Engineer: The target is a transcriptional regulator from Segeticoccus rhizosphaerae.

Target sequence: MSAATEGLDSLIHAPARLRIMVTLAGIGADNTLSFARLQQLLDLTAGNRITHLRKLDEGGYVEMAKSRRRGSTETSVHITSAGQAAFDRYRHTLTELLGEA

Starting antibody Fv, numbered sequentially along each chain: VH: DVQLQESGPSLVKPSQTLSLTCSVTGDSVTDFPWSWIRKFPGNRLEYMGYVTSEESAVYNPSLKSRISITRDTSKNQYYLDLNSVTTEDTATYYCANYGGRYWGQGTLVTVSA VL: DIVLTQSPATLSVTPGNSVSLSCRASQSIGKDLHWYQQKSHESPRLLIKYTSRLLSGIPSRFRGRGRGTRFRLSINSVETEDFGMYFCQQAYSDIYTFGGGTKLEIK

Computed backbone of the complex, before any changes:
């Protein structure tokens, strides 16, 4: 990212990915959201959503998984244990930067 | 297509610093946390740590006093420095993204007098 | 420190037969276990994430199951390309650990 954010995790520190991580960390690692519900809550464009979720999944911070509902399969998303730890570090670093301003 | 390539010396003397470079192509070094893993003789794998920003990394506690993992966005590379090596650090060293999807080919580093 | 114990250390199989590889964790790790394959002179290849999620391009004859402390990787109708080392890896903590591996070899 930029020199001003050198301590912030660059997988998290992007507008769309930060919004995804805030939402998923807020509901906790034991809870999931459907892909559709996450899109609805965040009002993201289709292309933007898929790319960012894929990067978070490939990066190990979220898991996209199939789930069943009334005989149909849907994709759900949750933060992983590693993702929660990374977000907590991100939050602490950001809080320190903002306090220093 | 994300590709990783390790480079650095194949032989290091005890007490010196082992320094390796991982060159990333096909994606930005900012796109993932990037890690170093090593495989000892006898097929034991050890996760060494990973870098998340230019100033932030997470290390295996067993290595924390000797290890540094850093990255350089302008060169699209990240690095391993392992200080004060002994013959017990002889291993094949791999770079990989934290999620485990992308791996380099590995480089054998022998620590020997 | 999460220790993963793989068994057996070596498994001999005739192509066409099925096998199952075991991984046991020293504490509960939920479903946070990955499986890798490593053939001679190659880097590890991620096969399965989070116990049972098969990666794109991995043949459907590979299947993972388990939860908590006990996990298995099954290969239905082993093919000659499947021989090599198999490692489990926990993804429960920030710093991953690996099992000692199972060598799958031709009988």
């Amino acid at each position: 990212m930029s020199a001003a954010t050198e301590g912030l995790d660059s997988l998290i520190h992007a507008p769309a990915r930060l919004r995804i991580m805030v939402t998923l960390a807020g509901i906790g690692a034991d809870n999931t959201l459907s892909f559709a519900r996450l899109q609805q809550l965040l009002d993201l464009t289709a292309g933007n959503r898929i790319t960012h979720l894929r990067k978070l999944d490939e990066g190990g911070y979220v898991e996209m998984a199939k789930s069943r509902r009334r005989g149909s399969t849907e994709t759900s998303v949750h933060i992983t244990s590693a993702g929660q730890a990374a977000f907590d570090r991100y939050r602490h670093t950001l809080t320190e930067l903002l306090g220093e301003a | 297509d994300v590709q990783l390539q390790e480079s650095g010396p194949s032989l290091v003397k005890p007490s010196q610093t082992l320094s390796l470079t991982c060159s990333v192509t096909g994606d930005s070094v900012t796109d993932f946390p990037w890690s170093w893993i090593r495989k000892f003789p006898g097929n034991r794998l050890e996760y060494m740590g990973y870098v998340t920003s230019e100033e932030s990394a997470v290390y295996n506690p067993s290595l924390k006093s000797r290890i540094s993992i850093t990255r350089d966005t302008s060169k699209n590379q990240y690095y391993l420095d392992l200080n004060s090596v002994t013959t017990e650090d002889t291993a094949t060293y791999y770079c990989a993204n934290y999620g485990g999807r992308y791996w380099g080919q590995g480089t054998l580093v022998t620590v020997s007098a | 420190d999460i220790v993963l114990t793989q068994s057996p250390a070596t498994l001999s199989v005739t192509p066409g037969n099925s096998v199952s590889l075991s991984c046991r964790a020293s504490q509960s790790i939920g479903k946070d276990l990955h499986w890798y394959q490593q053939k001679s002179h190659e880097s590890p290849r991620l096969l399965i994430k989070y116990t049972s999620r098969l990666l794109s391009g991995i043949p459907s004859r590979f299947r993972g199951r388990g939860r908590g402390t006990r996990f298995r990787l099954s290969i239905n109708s082993v093919e000659t390309e499947d021989f090599g080392m198999y490692f489990c890896q926990q993804a429960y903590s920030d710093i991953y650990t690996f099992g000692g591996g199972t060598k799958l070899e031709i009988k």

Analyst: All structures and binding effects here are computed, not measured, and may be mistaken.

Engineer: Do VH F32T and VH G99D make the starting design, our first reference, a weaker predicted binder?

Analyst: Yes, much weaker. In CDR-H1, VH F32 rests against target K55, E58 and G59, while VH G99 in CDR-H3 skims target E58 to G60. The variant has no reliable placement. Losing the ring could cost packing, and aspartate could repel target E58.

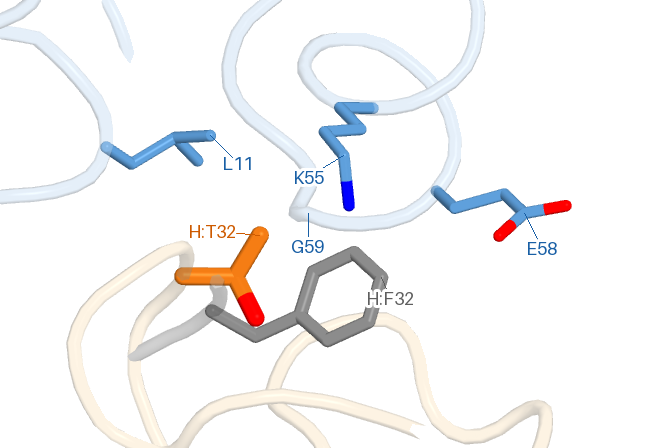
VH F32T on the earlier pose near target K55, E58 and G59, with the old side chain gray, the new orange and the target blue. Throughout, dashed lines are the polar contacts of just the one model drawn; only those that persist from model to model count as bonds in the text.

Engineer: Verdict on VH S53R with VL K49Y?

Analyst: Predicted to be strongly detrimental. VH S53 in CDR-H2 hydrogen-bonds to the target's E6 backbone, and framework residue VL K49 forms a salt bridge with target D57. No dependable pose emerges. Arginine may crowd the target loop, and tyrosine cannot supply lysine's charge.

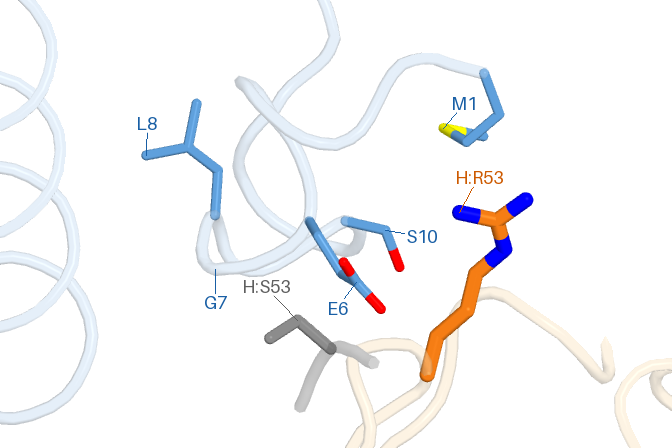
VH S53R beside target E6, G7 and S10.

Engineer: What's the binding verdict on VH V58F?

Analyst: Very unfavorable: much weaker predicted binding. This CDR-H2 valine only grazes target R89. Phenylalanine lies against it, but the pose shifts. Despite new bonds from VH S53, VH Y50 loses its hydrogen bond to target R89 and VH P33 leaves target L11. The ring seems to disrupt more than it adds.

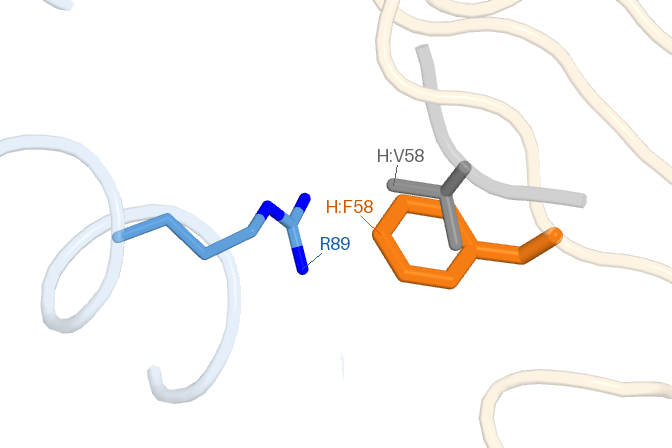
VH V58F beside target R89.

Engineer: Does VH T30L make the modelled association less stable?

Analyst: No, stability is about the same. This CDR-H1 position bonds to target S10 through its backbone, which leucine preserves. Extra packing against that serine brings no clear gain, so threonine stays.

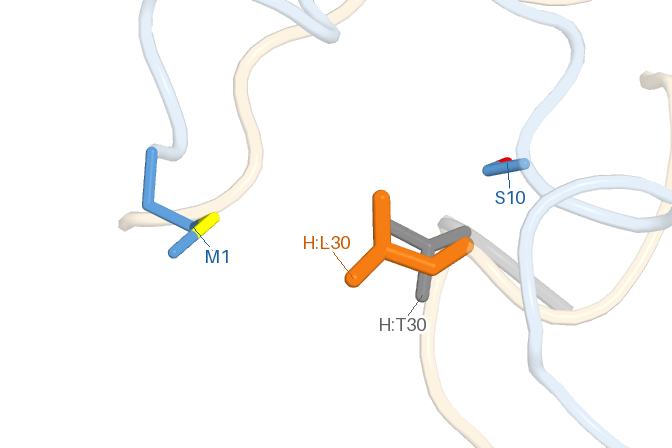
VH T30L beside target M1 and S10.

Engineer: Will the target be bound less tightly after VH E55G and VH Y98Q?

Analyst: Yes, far less tightly, by prediction. VH E55 shares a backbone hydrogen bond with target E6 despite their like charges, and VH Y98 sits against target Y61 and A82. The variant cannot be placed with confidence. Glycine may loosen CDR-H2, or polar glutamine may suit that hydrophobic patch poorly.

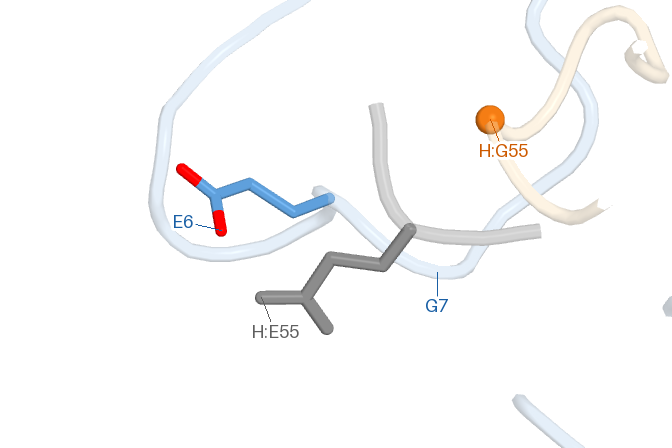
VH E55G on the earlier pose near target E6 and G7.

Engineer: Do VH G99F and VH R101H weaken predicted binding?

Analyst: Yes, greatly, and the binding mode becomes uncertain. Phenylalanine may not fit where VH G99 approaches target E58 to G60. Histidine, shorter and mostly neutral, probably gives up VH R101's salt bridge with target E58.

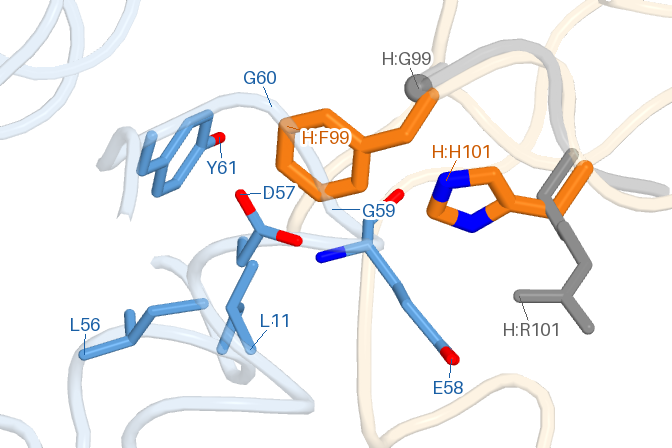
VH G99F and VH R101H on the earlier pose near target E58, G59 and G60.

Engineer: Verdict on VH P33L with VL Y50N?

Analyst: Highly detrimental in the model, with no trustworthy pose. VH P33 nestles against target L11 and Y61, and VL Y50 in CDR-L2 covers target E63 and T80. Replacing proline may reshape CDR-H1, while asparagine offers less surface than tyrosine.

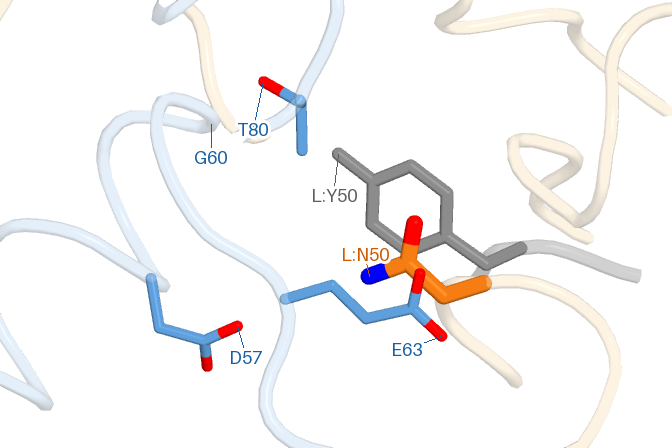
VL Y50N beside target E63 and T80.

Engineer: What's the binding verdict on VH S53Y with VL Y92W?

Analyst: Unfavorable: much weaker predicted binding. VH S53 lies close to target E6 and G7, whereas VL Y92 in CDR-L3 only brushes target S81. Both side chains grow, so crowding is plausible, but the pose is too uncertain to tell.

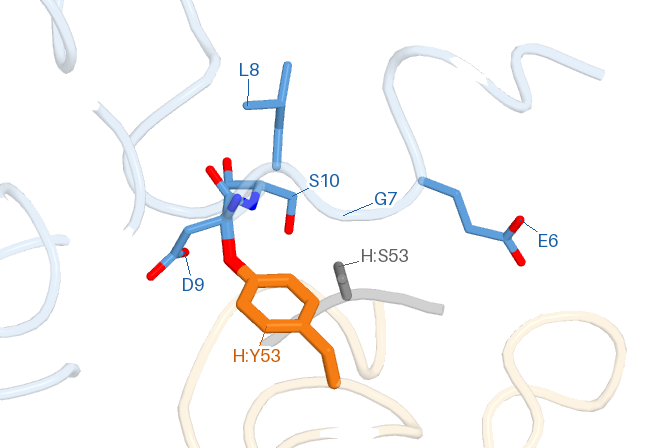
VH S53Y beside target E6, G7 and S10.

Engineer: Do VH T52L and VL Y92K destabilize the modelled association?

Analyst: No, it becomes more stable, and this is the new reference. VH L52 keeps threonine's contact with target D9 and backbone bond with target S10. VL K92, like tyrosine, just brushes target S81. Meanwhile, VH E55 loses its backbone bond to target E6, and VH R101 its salt bridge with target E58. The contacts don't explain the gain.

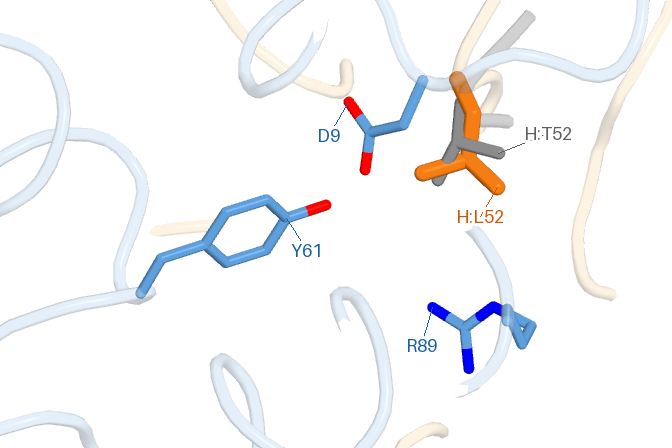
VH T52L beside target D9, Y61 and R89.

Engineer: Will the target be bound less tightly after VH L52D and VL D94S?

Analyst: Yes, less tightly in the prediction. VH D52 gains a salt bridge with target R89 but sits near the negative target D9. VL S94 gives up aspartate's bridge to that same arginine, and VH Y50 loses its bond there. Despite new hydrogen bonds from CDR-H2, relocating the charge seems a poor trade.

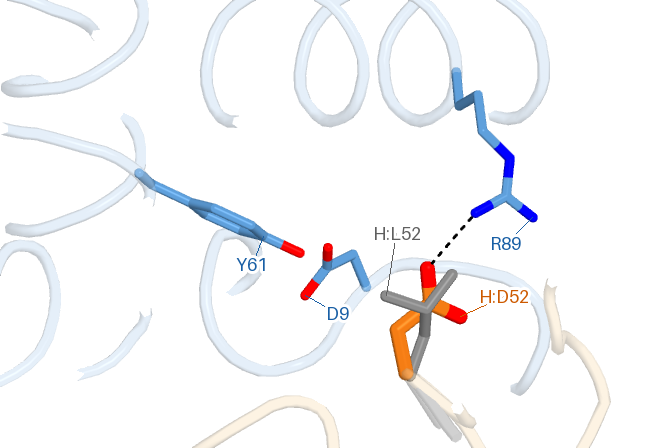
VH L52D beside target D9 and R89.

Engineer: Do VH E54T and VL A91V make it a weaker predicted binder?

Analyst: Yes, weaker. VH E54 hardly reaches target E6, while threonine settles against target G7, L8 and D9. VL position 91 stays marginal, near target S81. The pose shifts, and VH D27 swaps its salt bridge with target K55 for proximity to the like-charged target E58, which may outweigh the new packing.

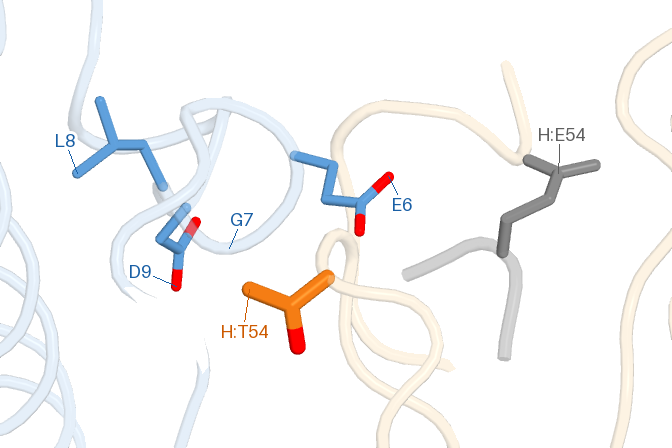
VH E54T near target E6 to D9, with the old binder laid onto the new pose.

Engineer: Verdict on VH S53K with VL K92Q?

Analyst: Severely detrimental, as modelled, with no settled pose. VH S53 bonds to the target's E6 backbone, while VL K92 scarcely meets target S81. Arginine, tyrosine and lysine at VH 53 all accompany large losses, suggesting limited room, though each comes with another mutation.

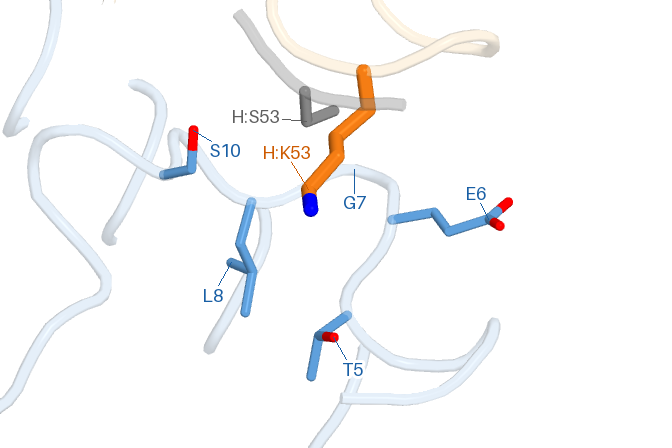
VH S53K beside target E6, G7 and S10.

Engineer: What's the binding verdict on VH D31I with VH G99T?

Analyst: Unfavorable: far weaker predicted binding and no credible placement. Isoleucine cannot reproduce VH D31's salt bridge with target K55. Threonine, like aspartate and phenylalanine before it, adds bulk at VH 99, where the target's E58 to G60 stretch may leave little space.

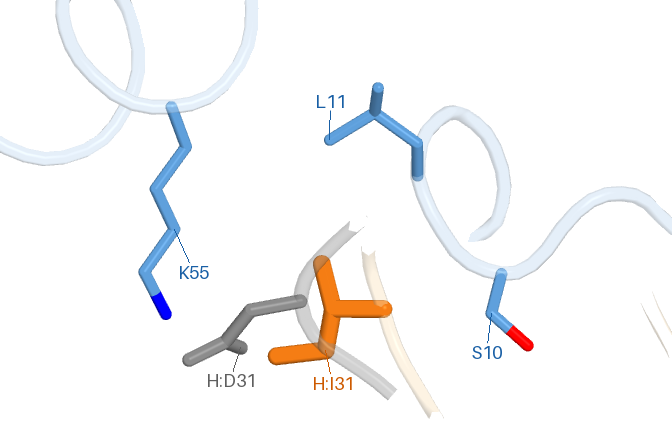
VH D31I beside target S10, L11 and K55.

Engineer: Does VH D31M alone make the modelled association less stable?

Analyst: Yes, less stable. Methionine leans on target K55 without the salt bridge, and VH T30 and VH R71 both lose hydrogen bonds to target S10. A nonpolar side chain appears to be a poor partner for this lysine.

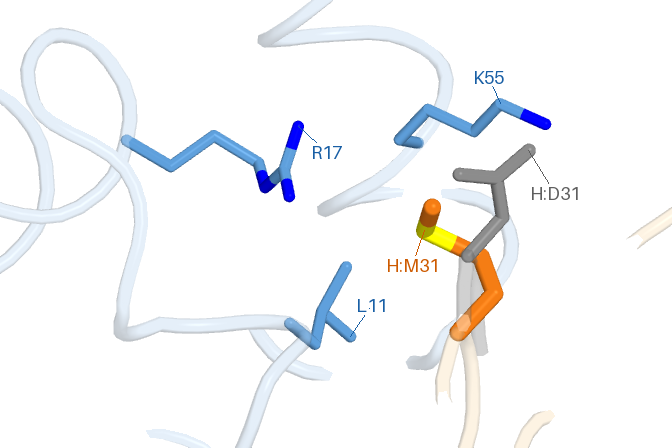
VH D31M beside target L11, R17 and K55.

Engineer: Will the target be bound less tightly after VH D31S and VH Y98L?

Analyst: No, it is predicted to be held more tightly, and both mutations enter the reference. VH S31 replaces the salt bridge to target K55 with a hydrogen bond, so polarity may suffice. VH L98 makes only glancing contact with target G59 and Y61, where tyrosine rested on target Y61 and A82. VH E54 and VH E55 gain backbone bonds to target E6, and VL Y50 bonds to the target's G60 backbone, though VH Y50 releases target R89. Neither mutation can take sole credit.

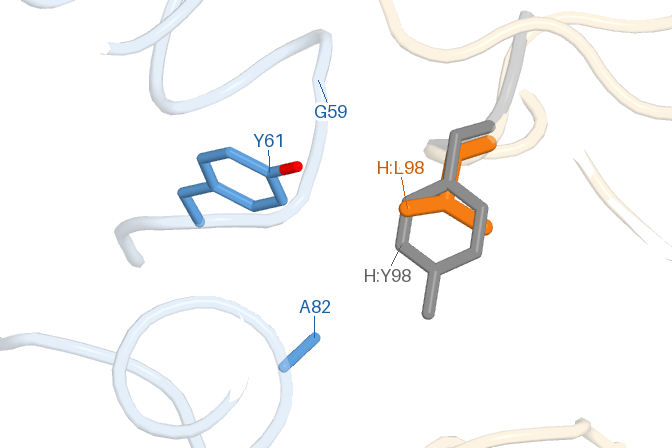
VH Y98L beside target G59, Y61 and A82.

Engineer: Does VH R101Y weaken predicted binding?

Analyst: No, it strengthens it, and joins the reference. The arginine has no lasting target contact by now. Tyrosine hydrogen-bonds to target D57 and lies against both it and target E58, while VH G99 gains a backbone bond with target E58. Some contacts with the target's E6 to S10 loop disappear, but a ring with a hydroxyl apparently serves this acidic patch better than an unpaired charge.

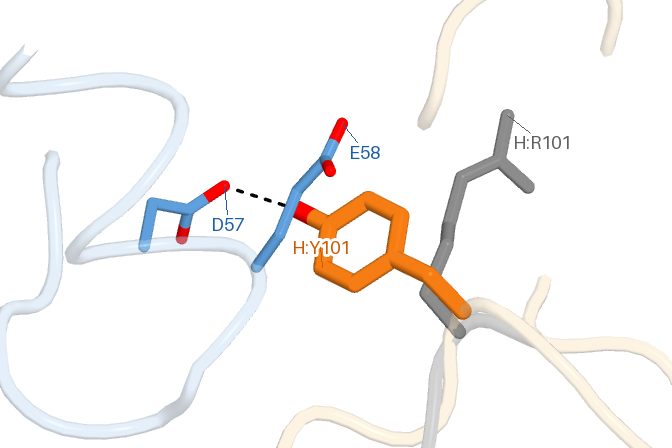
VH R101Y beside target D57 and E58.

Engineer: Verdict on VH V58F with VH L98Y?

Analyst: Detrimental to predicted binding. Phenylalanine again meets target R89, and the restored tyrosine presses on target A82, which leucine only skims. However, VH P33 leaves target G59, and VL D94 loses a hydrogen bond to target S81. VH V58F hurts on its own earlier, so the tyrosine need not be responsible.

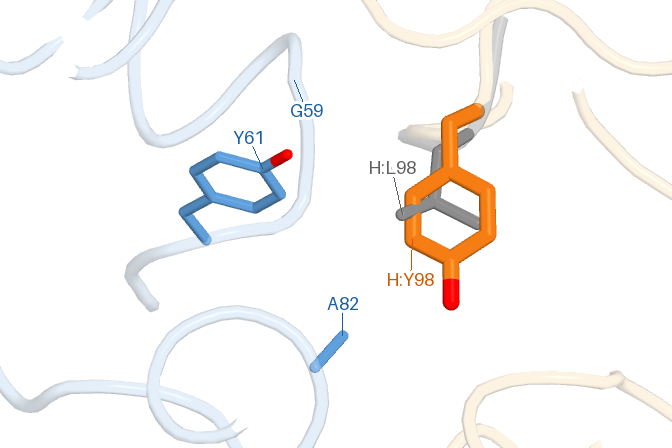
VH L98Y beside target G59, Y61 and A82.

Engineer: Which design comes out best?

Analyst: The one carrying VH D31S, T52L, Y98L and R101Y with VL Y92K. Its predicted binding is far better than the start's, and its interface is modelled with confidence.

Final sequence: VH: DVQLQESGPSLVKPSQTLSLTCSVTGDSVTSFPWSWIRKFPGNRLEYMGYVLSEESAVYNPSLKSRISITRDTSKNQYYLDLNSVTTEDTATYYCANLGGYYWGQGTLVTVSA VL: DIVLTQSPATLSVTPGNSVSLSCRASQSIGKDLHWYQQKSHESPRLLIKYTSRLLSGIPSRFRGRGRGTRFRLSINSVETEDFGMYFCQQAKSDIYTFGGGTKLEIK

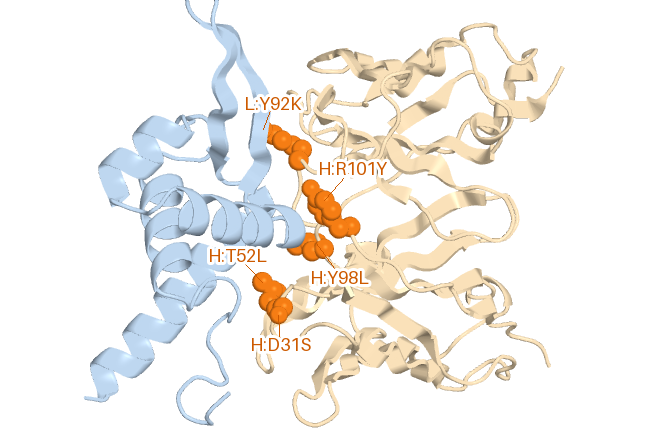
The final complex, with the target pale blue, the binder pale orange and the changed side chains as orange spheres.

Engineer: What does this target want from a binder?

Analyst: The predictions favor a grip centered on target K55 to E63. Tyrosines at VH 101 and 102 hydrogen-bond to target D57 and E58, while VH N97 and G99 bond to the target's E58 backbone. Positive VL K49 and R53 pair with target E63, the arginine also with target D57, and aromatic VL Y50 lies alongside. Negative VH D27 meets target K55, and VH F32 and P33 provide packing around target G59.

Elsewhere, the favored design has a small polar residue at VH 31 and leucines at VH 52 and 98, although those mutations all arrive in pairs. The predictions argue against phenylalanine at VH 58 and methionine at VH 31. More tentatively, they discourage an acid at VH 52 and anything larger than serine at VH 53 or glycine at VH 99.